Target, an arsenate reductase (glutaredoxin) from Gammaproteobacteria: MKIYFNPNCSKCRHAVAQLDENGTEYEVVRYLEDPISPAEVSDLIDMLADPLEDLVRKDQHFRDLGLVASDYLTKEAVVSLLSTHPKLMQRPIIVRDGVAAIARTPEKVEELAS

Starting binder, a nanobody numbered sequentially along its chain: EVQLVESGGGLVQAGESLRLSCAASGSLASANAVGWYRQPPGKQREGVAAIIFNDLALYAESVKGRFAISKANAKNTVYLQMNSLRPEDTAVYYCKVIIRKRGYWGQGTQVTVSS

Computed backbone of the complex, before any changes:
């Protein structure tokens, strides 16, 4: 099991704490410190159980870049965006058994870890 | 290449049920995930239900208790049982499967729920 992790994200920190408490084995992917390739973003999208649109954060950083959400509805557009602006990738992401899923609640982390 | 064909959509009244089917051209026994997505009129595509890790069923909050996803490996078919349908369930419904880390999509089937 892998977890795509941002140490500055409270939901990421809570997710790993929950996995540690439960004795779950996992590998941490620090995608902001060790950038992921366009091919790895493409592979994540192919394995993603969530809607593609949910992979892109539409936060203040997104707005500061002048971006428009309707431009990021295709795999190609999302790969291009997240390859150049990895801070816009939604997190944490749990990857297990060839499936990637966004895990932003304790309940979701418990379901994906079980 | 895996091809997916959805069927079972149509026009129904609120409170009625529909069962969607998604026939796969290849074996679903090796699928990592199977799922249903929908695109309501004028909205972005959203997740409805999925079976991941071979046996974990996940549902959107808006459909919990009303919809049930299942997979019949012997028939290479994914089902979505939709009960207690509401007008807001009106959408094009798409099937997706993940096999060997590759996602495959169907063409979609229209579901229209009138009040």
């Amino acid at each position: 099991m892998k977890i795509y992790f941002n140490p500055n994200c409270s939901k990421c920190r809570h997710a790993v704490a929950q996995l540690d408490e439960n004795g779950t084995e996992y590998e941490v992917v620090r995608y902001l410190e060790d950038p992921i390739s366009p091919a790895e973003v493409s592979d994540l999208i192919d394995m993603l159980a969530d809607p593609l649109e949910d992979l892109v954060r539409k936060d203040q950083h997104f707005r500061d870049l002048g971006l428009v959400a309707s431009d990021y509805l295709t795999k190609e557009a999302v790969v291009s965006l997240l390859s150049t602006h990895p801070k816009l990738m939604q997190r944490p992401i749990i990857v297990r058994d060839g499936v990637a899923a966004i895990a932003r609640t304790p309940e979701k982390v418990e379901e994906l870890a079980s | 290449e895996v091809q997916l064909v959805e069927s079972g959509g149509g026009l129904v009244q609120a409170g009625e049920s529909l069962r969607l089917s998604c026939a796969a051209s290849g074996s679903l026994a090796s699928a990592n995930a199977v799922g249903w997505y929908r695109q309501p009129p004028g909205k972005q595509r959203e997740g409805v239900a999925a079976i991941i890790f071979n046996d974990l069923a996940l549902y959107a909050e808006s459909v919990k208790g009303r919809f049930a996803i299942s997979k019949a490996n012997a028939k290479n078919t994914v089902y979505l049982q939709m009960n207690s349908l509401r007008p807001e369930d009106t959408a094009v419904y798409y099937c997706k499967v993940i096999i060997r880390k590759r996602g495959y999509w169907g063409q979609g089937t229209q579901v229209t729920v009138s009040s």

The site spanned the target's helical D46 and M47, the following loop, the R96–V99 turn and the C-terminal helix. The binder's CDR3 lay against D46 and M47, CDR1 and CDR2 met the turn, and CDR2 also reached E111 and L112. Framework Y37 hydrogen-bonded to the target's A49 backbone. All structures and outcomes were computed, with nothing measured in a laboratory.

## Candidate 1

F53K with K96N was a probable large impairment. In the baseline, here the starting binder, CDR2's F53 rested against target R96, D97, V99 and L112, while CDR3's K96 hydrogen-bonded to the target's L48 backbone. No reliable complex emerged. Losing either the aromatic ring or the long hydrogen-bond donor could have been responsible.

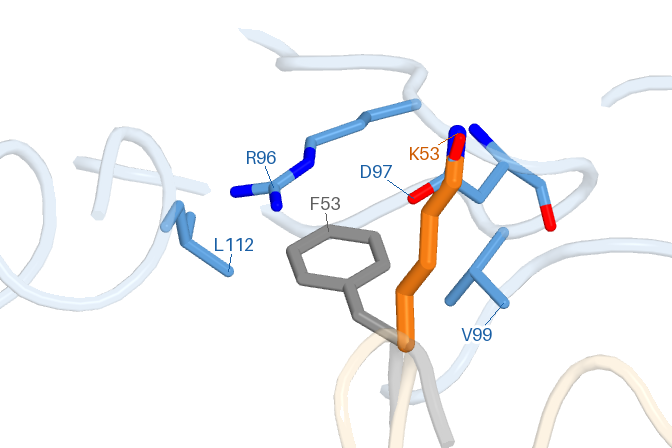
F53K laid onto the baseline pose, with the old side chain gray, the new one orange and target R96, D97, V99 and L112 blue. In every panel, a dashed line is a polar contact in that particular model; only those that persist from model to model count as bonds in the text.

## Candidate 2

With I98L engineered into CDR3, the binder was predicted to be a far looser partner. I98 had leaned on target M47, whereas the leucine variant could not be placed with confidence. Leucine is similarly hydrophobic, so isoleucine's branching near the backbone may have mattered.

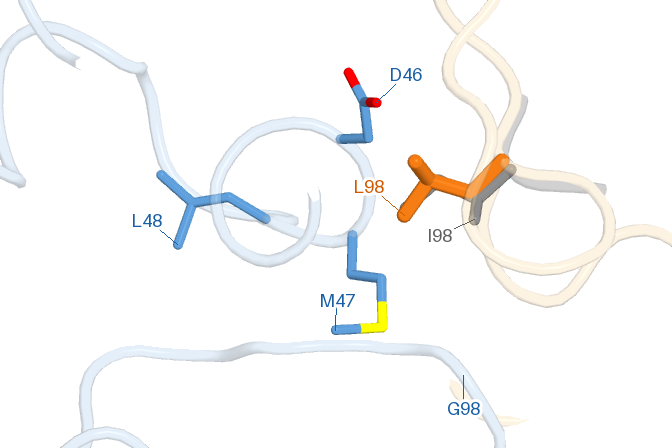
I98L with target D46, M47, L48 and G98.

## Candidate 3

With F53I and G103F, the modelled association deteriorated sharply. The pose became uncertain. Isoleucine offered a smaller surface than F53's ring, and phenylalanine added bulk where CDR3's G103 had formed a backbone-to-backbone hydrogen bond with target D46. Their effects could not be separated.

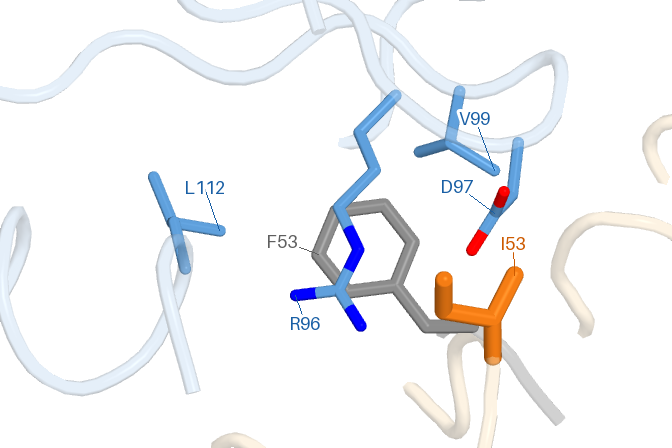
F53I laid onto the baseline pose beside target R96, D97, V99 and L112.

## Candidate 4

F53Y with G103K probably left the binder holding the target much less tightly. No dependable pose resulted. Tyrosine added only a hydroxyl to the ring, so the second loss of glycine beside the target's D46 backbone was a plausible, unproven cause.

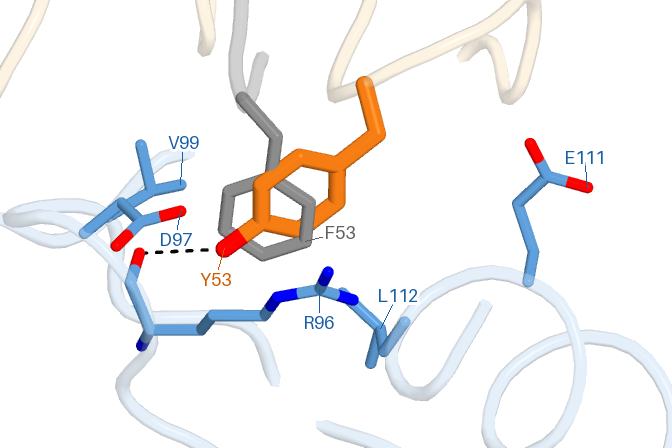
F53Y with target R96, D97, V99, E111 and L112.

## Candidate 5

The computed verdict on L56I was reduced binding. Both side chains at this CDR2 position lay against target E111, so the contacts did not explain the decline.

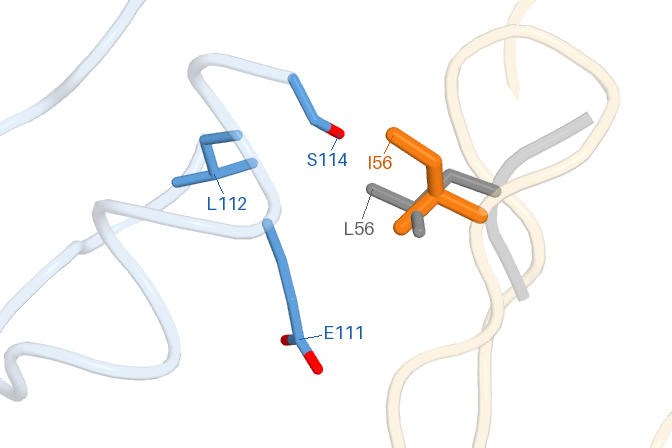
L56I with target E111, L112 and S114.

## Candidate 6

N54R with K101G was a probable impairment. Neither asparagine nor arginine at CDR2 position 54 engaged the target steadily. CDR3's K101 had rested on target M47 and G98, but glycine only grazed D46 and M47, suggesting that the missing lysine chain was the cost.

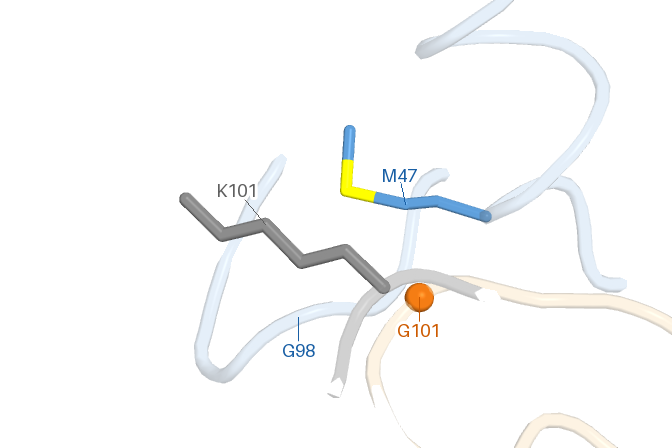
K101G with target M47 and G98.

## Candidate 7

R102N was predicted to make the binder a looser partner. Both residues at this CDR3 position merely brushed target D46, although CDR1's N32 lost contact with target G98. Removing positive charge near an acidic residue may have contributed.

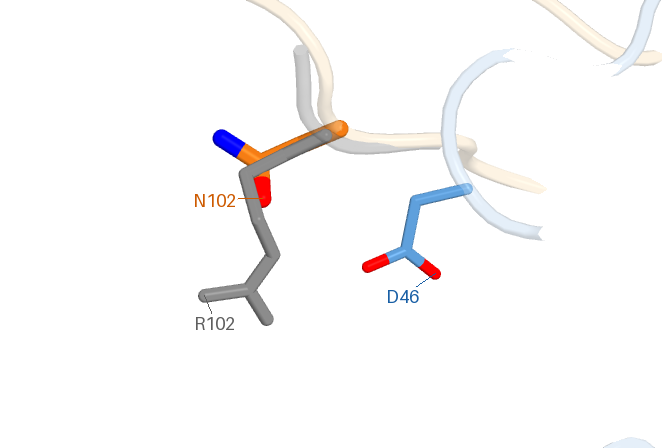
R102N with target D46.

## Candidate 8

With K96F and K101W, the predicted association deteriorated severely. The complex could not be modelled reliably. Phenylalanine could not reproduce K96's hydrogen bond to target L48, and tryptophan put a rigid ring where flexible K101 had met M47 and G98. Both also removed positive charge facing an acidic target.

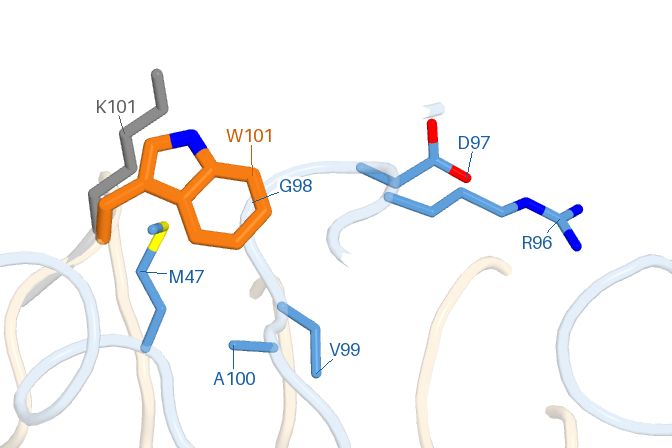
K101W laid onto the baseline pose beside target M47 and R96–A100.

## Candidate 9

L58F with K101G probably left the binder attached much less tightly. CDR2's L58 had contacted target E111, and the variant had no trustworthy pose. K101G had done less harm in candidate 6, hinting that phenylalanine fitted poorly, although that candidate also carried N54R.

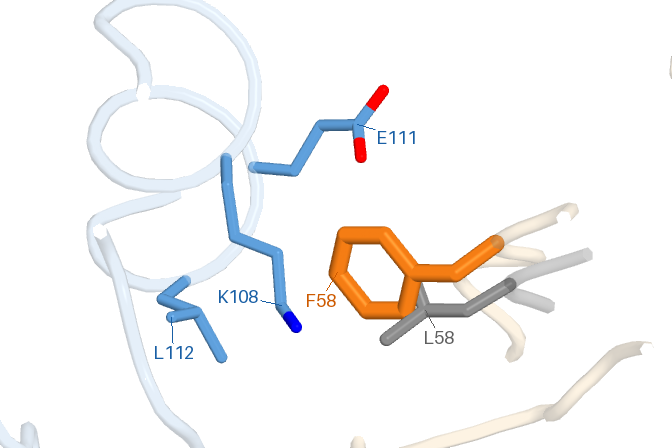
L58F with target K108, E111 and L112.

## Candidate 10

The computed verdict on F53Y with L56R was improved binding. Y53 kept the ring's contacts and added a hydrogen bond to the target's L112 backbone. Whereas L56 had simply rested on target E111, R56 hydrogen-bonded to the E111 backbone and the terminal S114. These polar contacts apparently outweighed binder A33 and I52 losing their fit against target V99, though neither mutation was isolated.

The result also cast further suspicion on G103K in candidate 4. Both mutations entered the baseline.

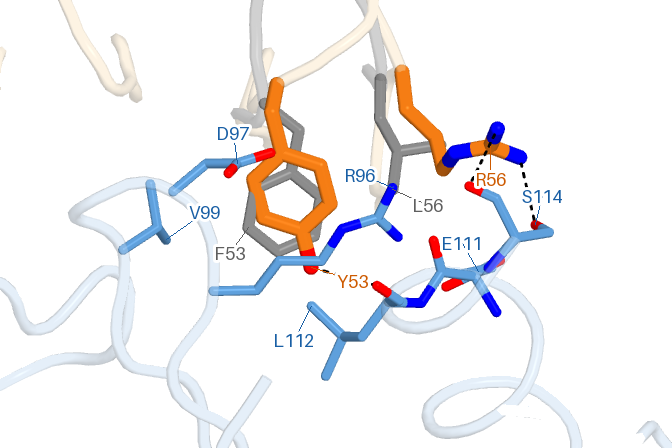
F53Y and L56R with target R96, D97, V99, E111, L112 and S114.

## Candidate 11

N54R with A57T, both in CDR2, was a probable improvement. N54 had skimmed target R96 and S114, while R54 sat near the like-charged R96, ordinarily an unfavorable arrangement. T57 lightly touched target E111, where alanine had made no steady contact. Binder L58 gained contact with target K108, but R56 lost its bond to the E111 backbone. These shifts did not clearly explain the gain. Both mutations were carried forward.

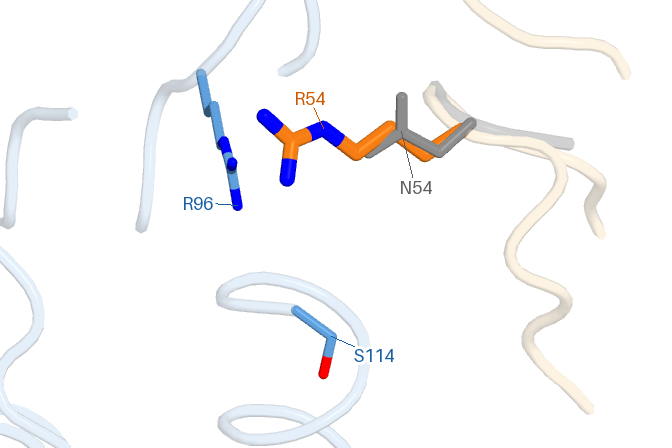
N54R with target R96 and S114.

## Candidate 12

With A33V engineered into CDR1, the binder was predicted to be a far tighter partner. Alanine had only grazed target V99, whereas valine nestled against both A49 and V99, probably filling a small hydrophobic gap. Binder I52 regained V99, and K101 formed a salt bridge with target D43.

The gain came despite binder N32 losing its contacts with target D97 and G98, Y37 leaving target D50, and framework E61 approaching the like-charged target E107. A33V joined the baseline.

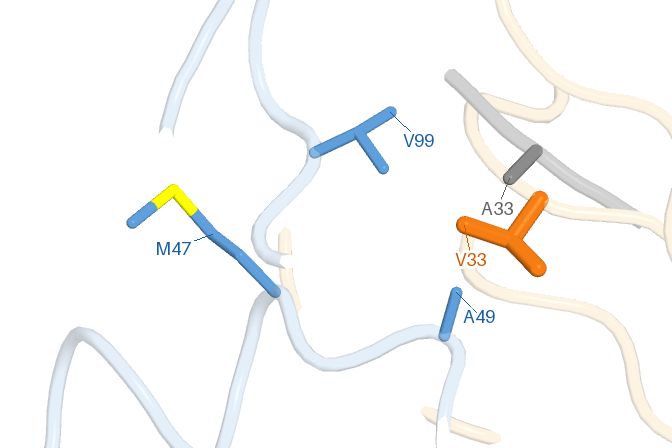
A33V with target M47, A49 and V99.

## Candidate 13

With R54E and K101Y, the modelled association deteriorated markedly. No credible pose remained. Glutamate might have suited target R96, but it replaced an arginine that now hydrogen-bonded to the S114 backbone. Tyrosine could not preserve K101's salt bridge with target D43. Either mutation could have been at fault.

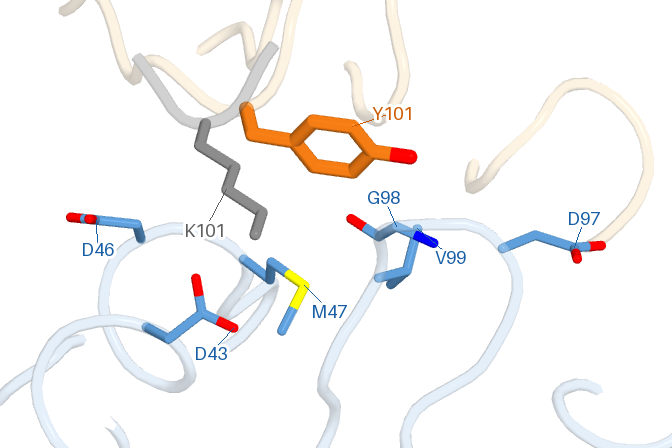
K101Y laid onto the baseline pose beside target D43, D46, M47 and D97–V99.

## Candidate 14

V33D with Y53H probably left the binder gripping the target much less tightly. Its placement became uncertain. Aspartate introduced charge where V33 had met the nonpolar target A49 and V99. The smaller histidine may also have failed to match Y53's contacts and its hydrogen bond to target L112.

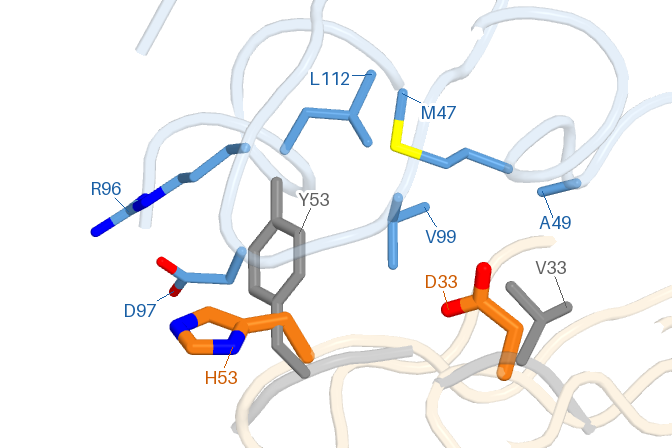
V33D and Y53H laid onto the baseline pose beside target M47, A49, R96, D97, V99 and L112.

## Candidate 15

The computed verdict on T57K was essentially unchanged binding. Lysine, like threonine, only brushed target E111 and formed no salt bridge, consistent with a peripheral position. The baseline kept T57.

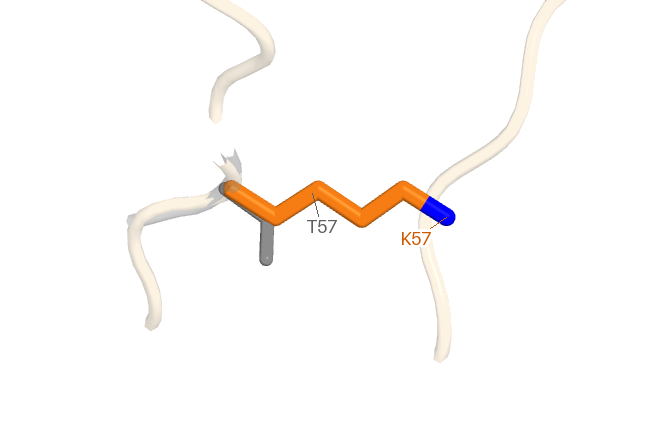
T57K, with no target residue close enough to be drawn.

## Candidate 16

K101Y alone was a probable large impairment. K101 had paired with target D43 and lain along D46 and M47, while the tyrosine variant gave no reliable complex. This mutation was thus sufficient to account for candidate 13, leaving R54E's effect unknown. The position appeared to need a long, flexible, positive side chain.

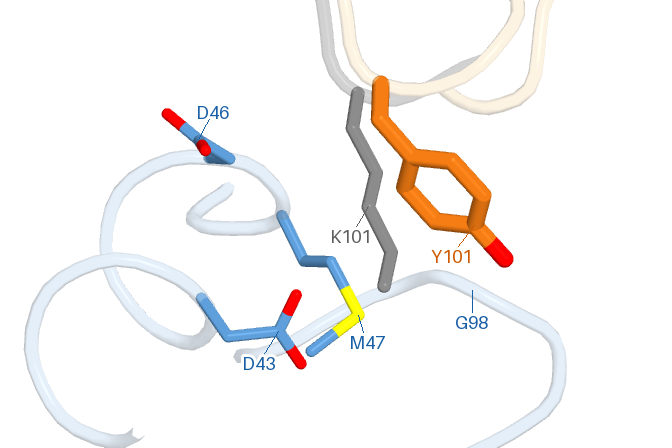
K101Y laid onto the baseline pose beside target D43, D46, M47 and G98.

## What the predictions favored

The best design was candidate 12, carrying A33V, F53Y, N54R, L56R and A57T. Its interface was modelled confidently, and its predicted binding was far better than the starting binder's.

Final sequence: EVQLVESGGGLVQAGESLRLSCAASGSLASANVVGWYRQPPGKQREGVAAIIYRDRTLYAESVKGRFAISKANAKNTVYLQMNSLRPEDTAVYYCKVIIRKRGYWGQGTQVTVSS

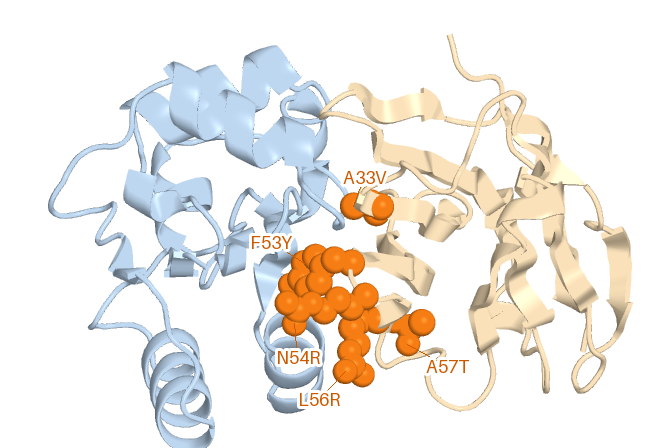
The final complex, with the target pale blue, the binder pale orange and the side chains changed from the start as orange spheres.

The predictions favored a compact hydrophobic valine at binder position 33, against target A49 and V99, with I52 alongside. They favored tyrosine at 53, covering target R96, D97, V99 and L112 and bonding to the L112 backbone. Arginines at 54 and 56 reached the target's terminal S114, though both were introduced with other mutations. In CDR3, the preferred residues were isoleucine at 98 against target M47 and lysine at 101 pairing with D43. Framework Y37 bonded to the target's A49 backbone, and R45 formed a salt bridge with E53. Position 57 accepted threonine or lysine.

The single mutations to avoid, by prediction, were L56I, I98L, K101Y and R102N. Replacing K96 or G103, putting aspartate at 33 or phenylalanine at 58, and using lysine, isoleucine or histidine at 53 were also disfavored, but on evidence from paired mutations only.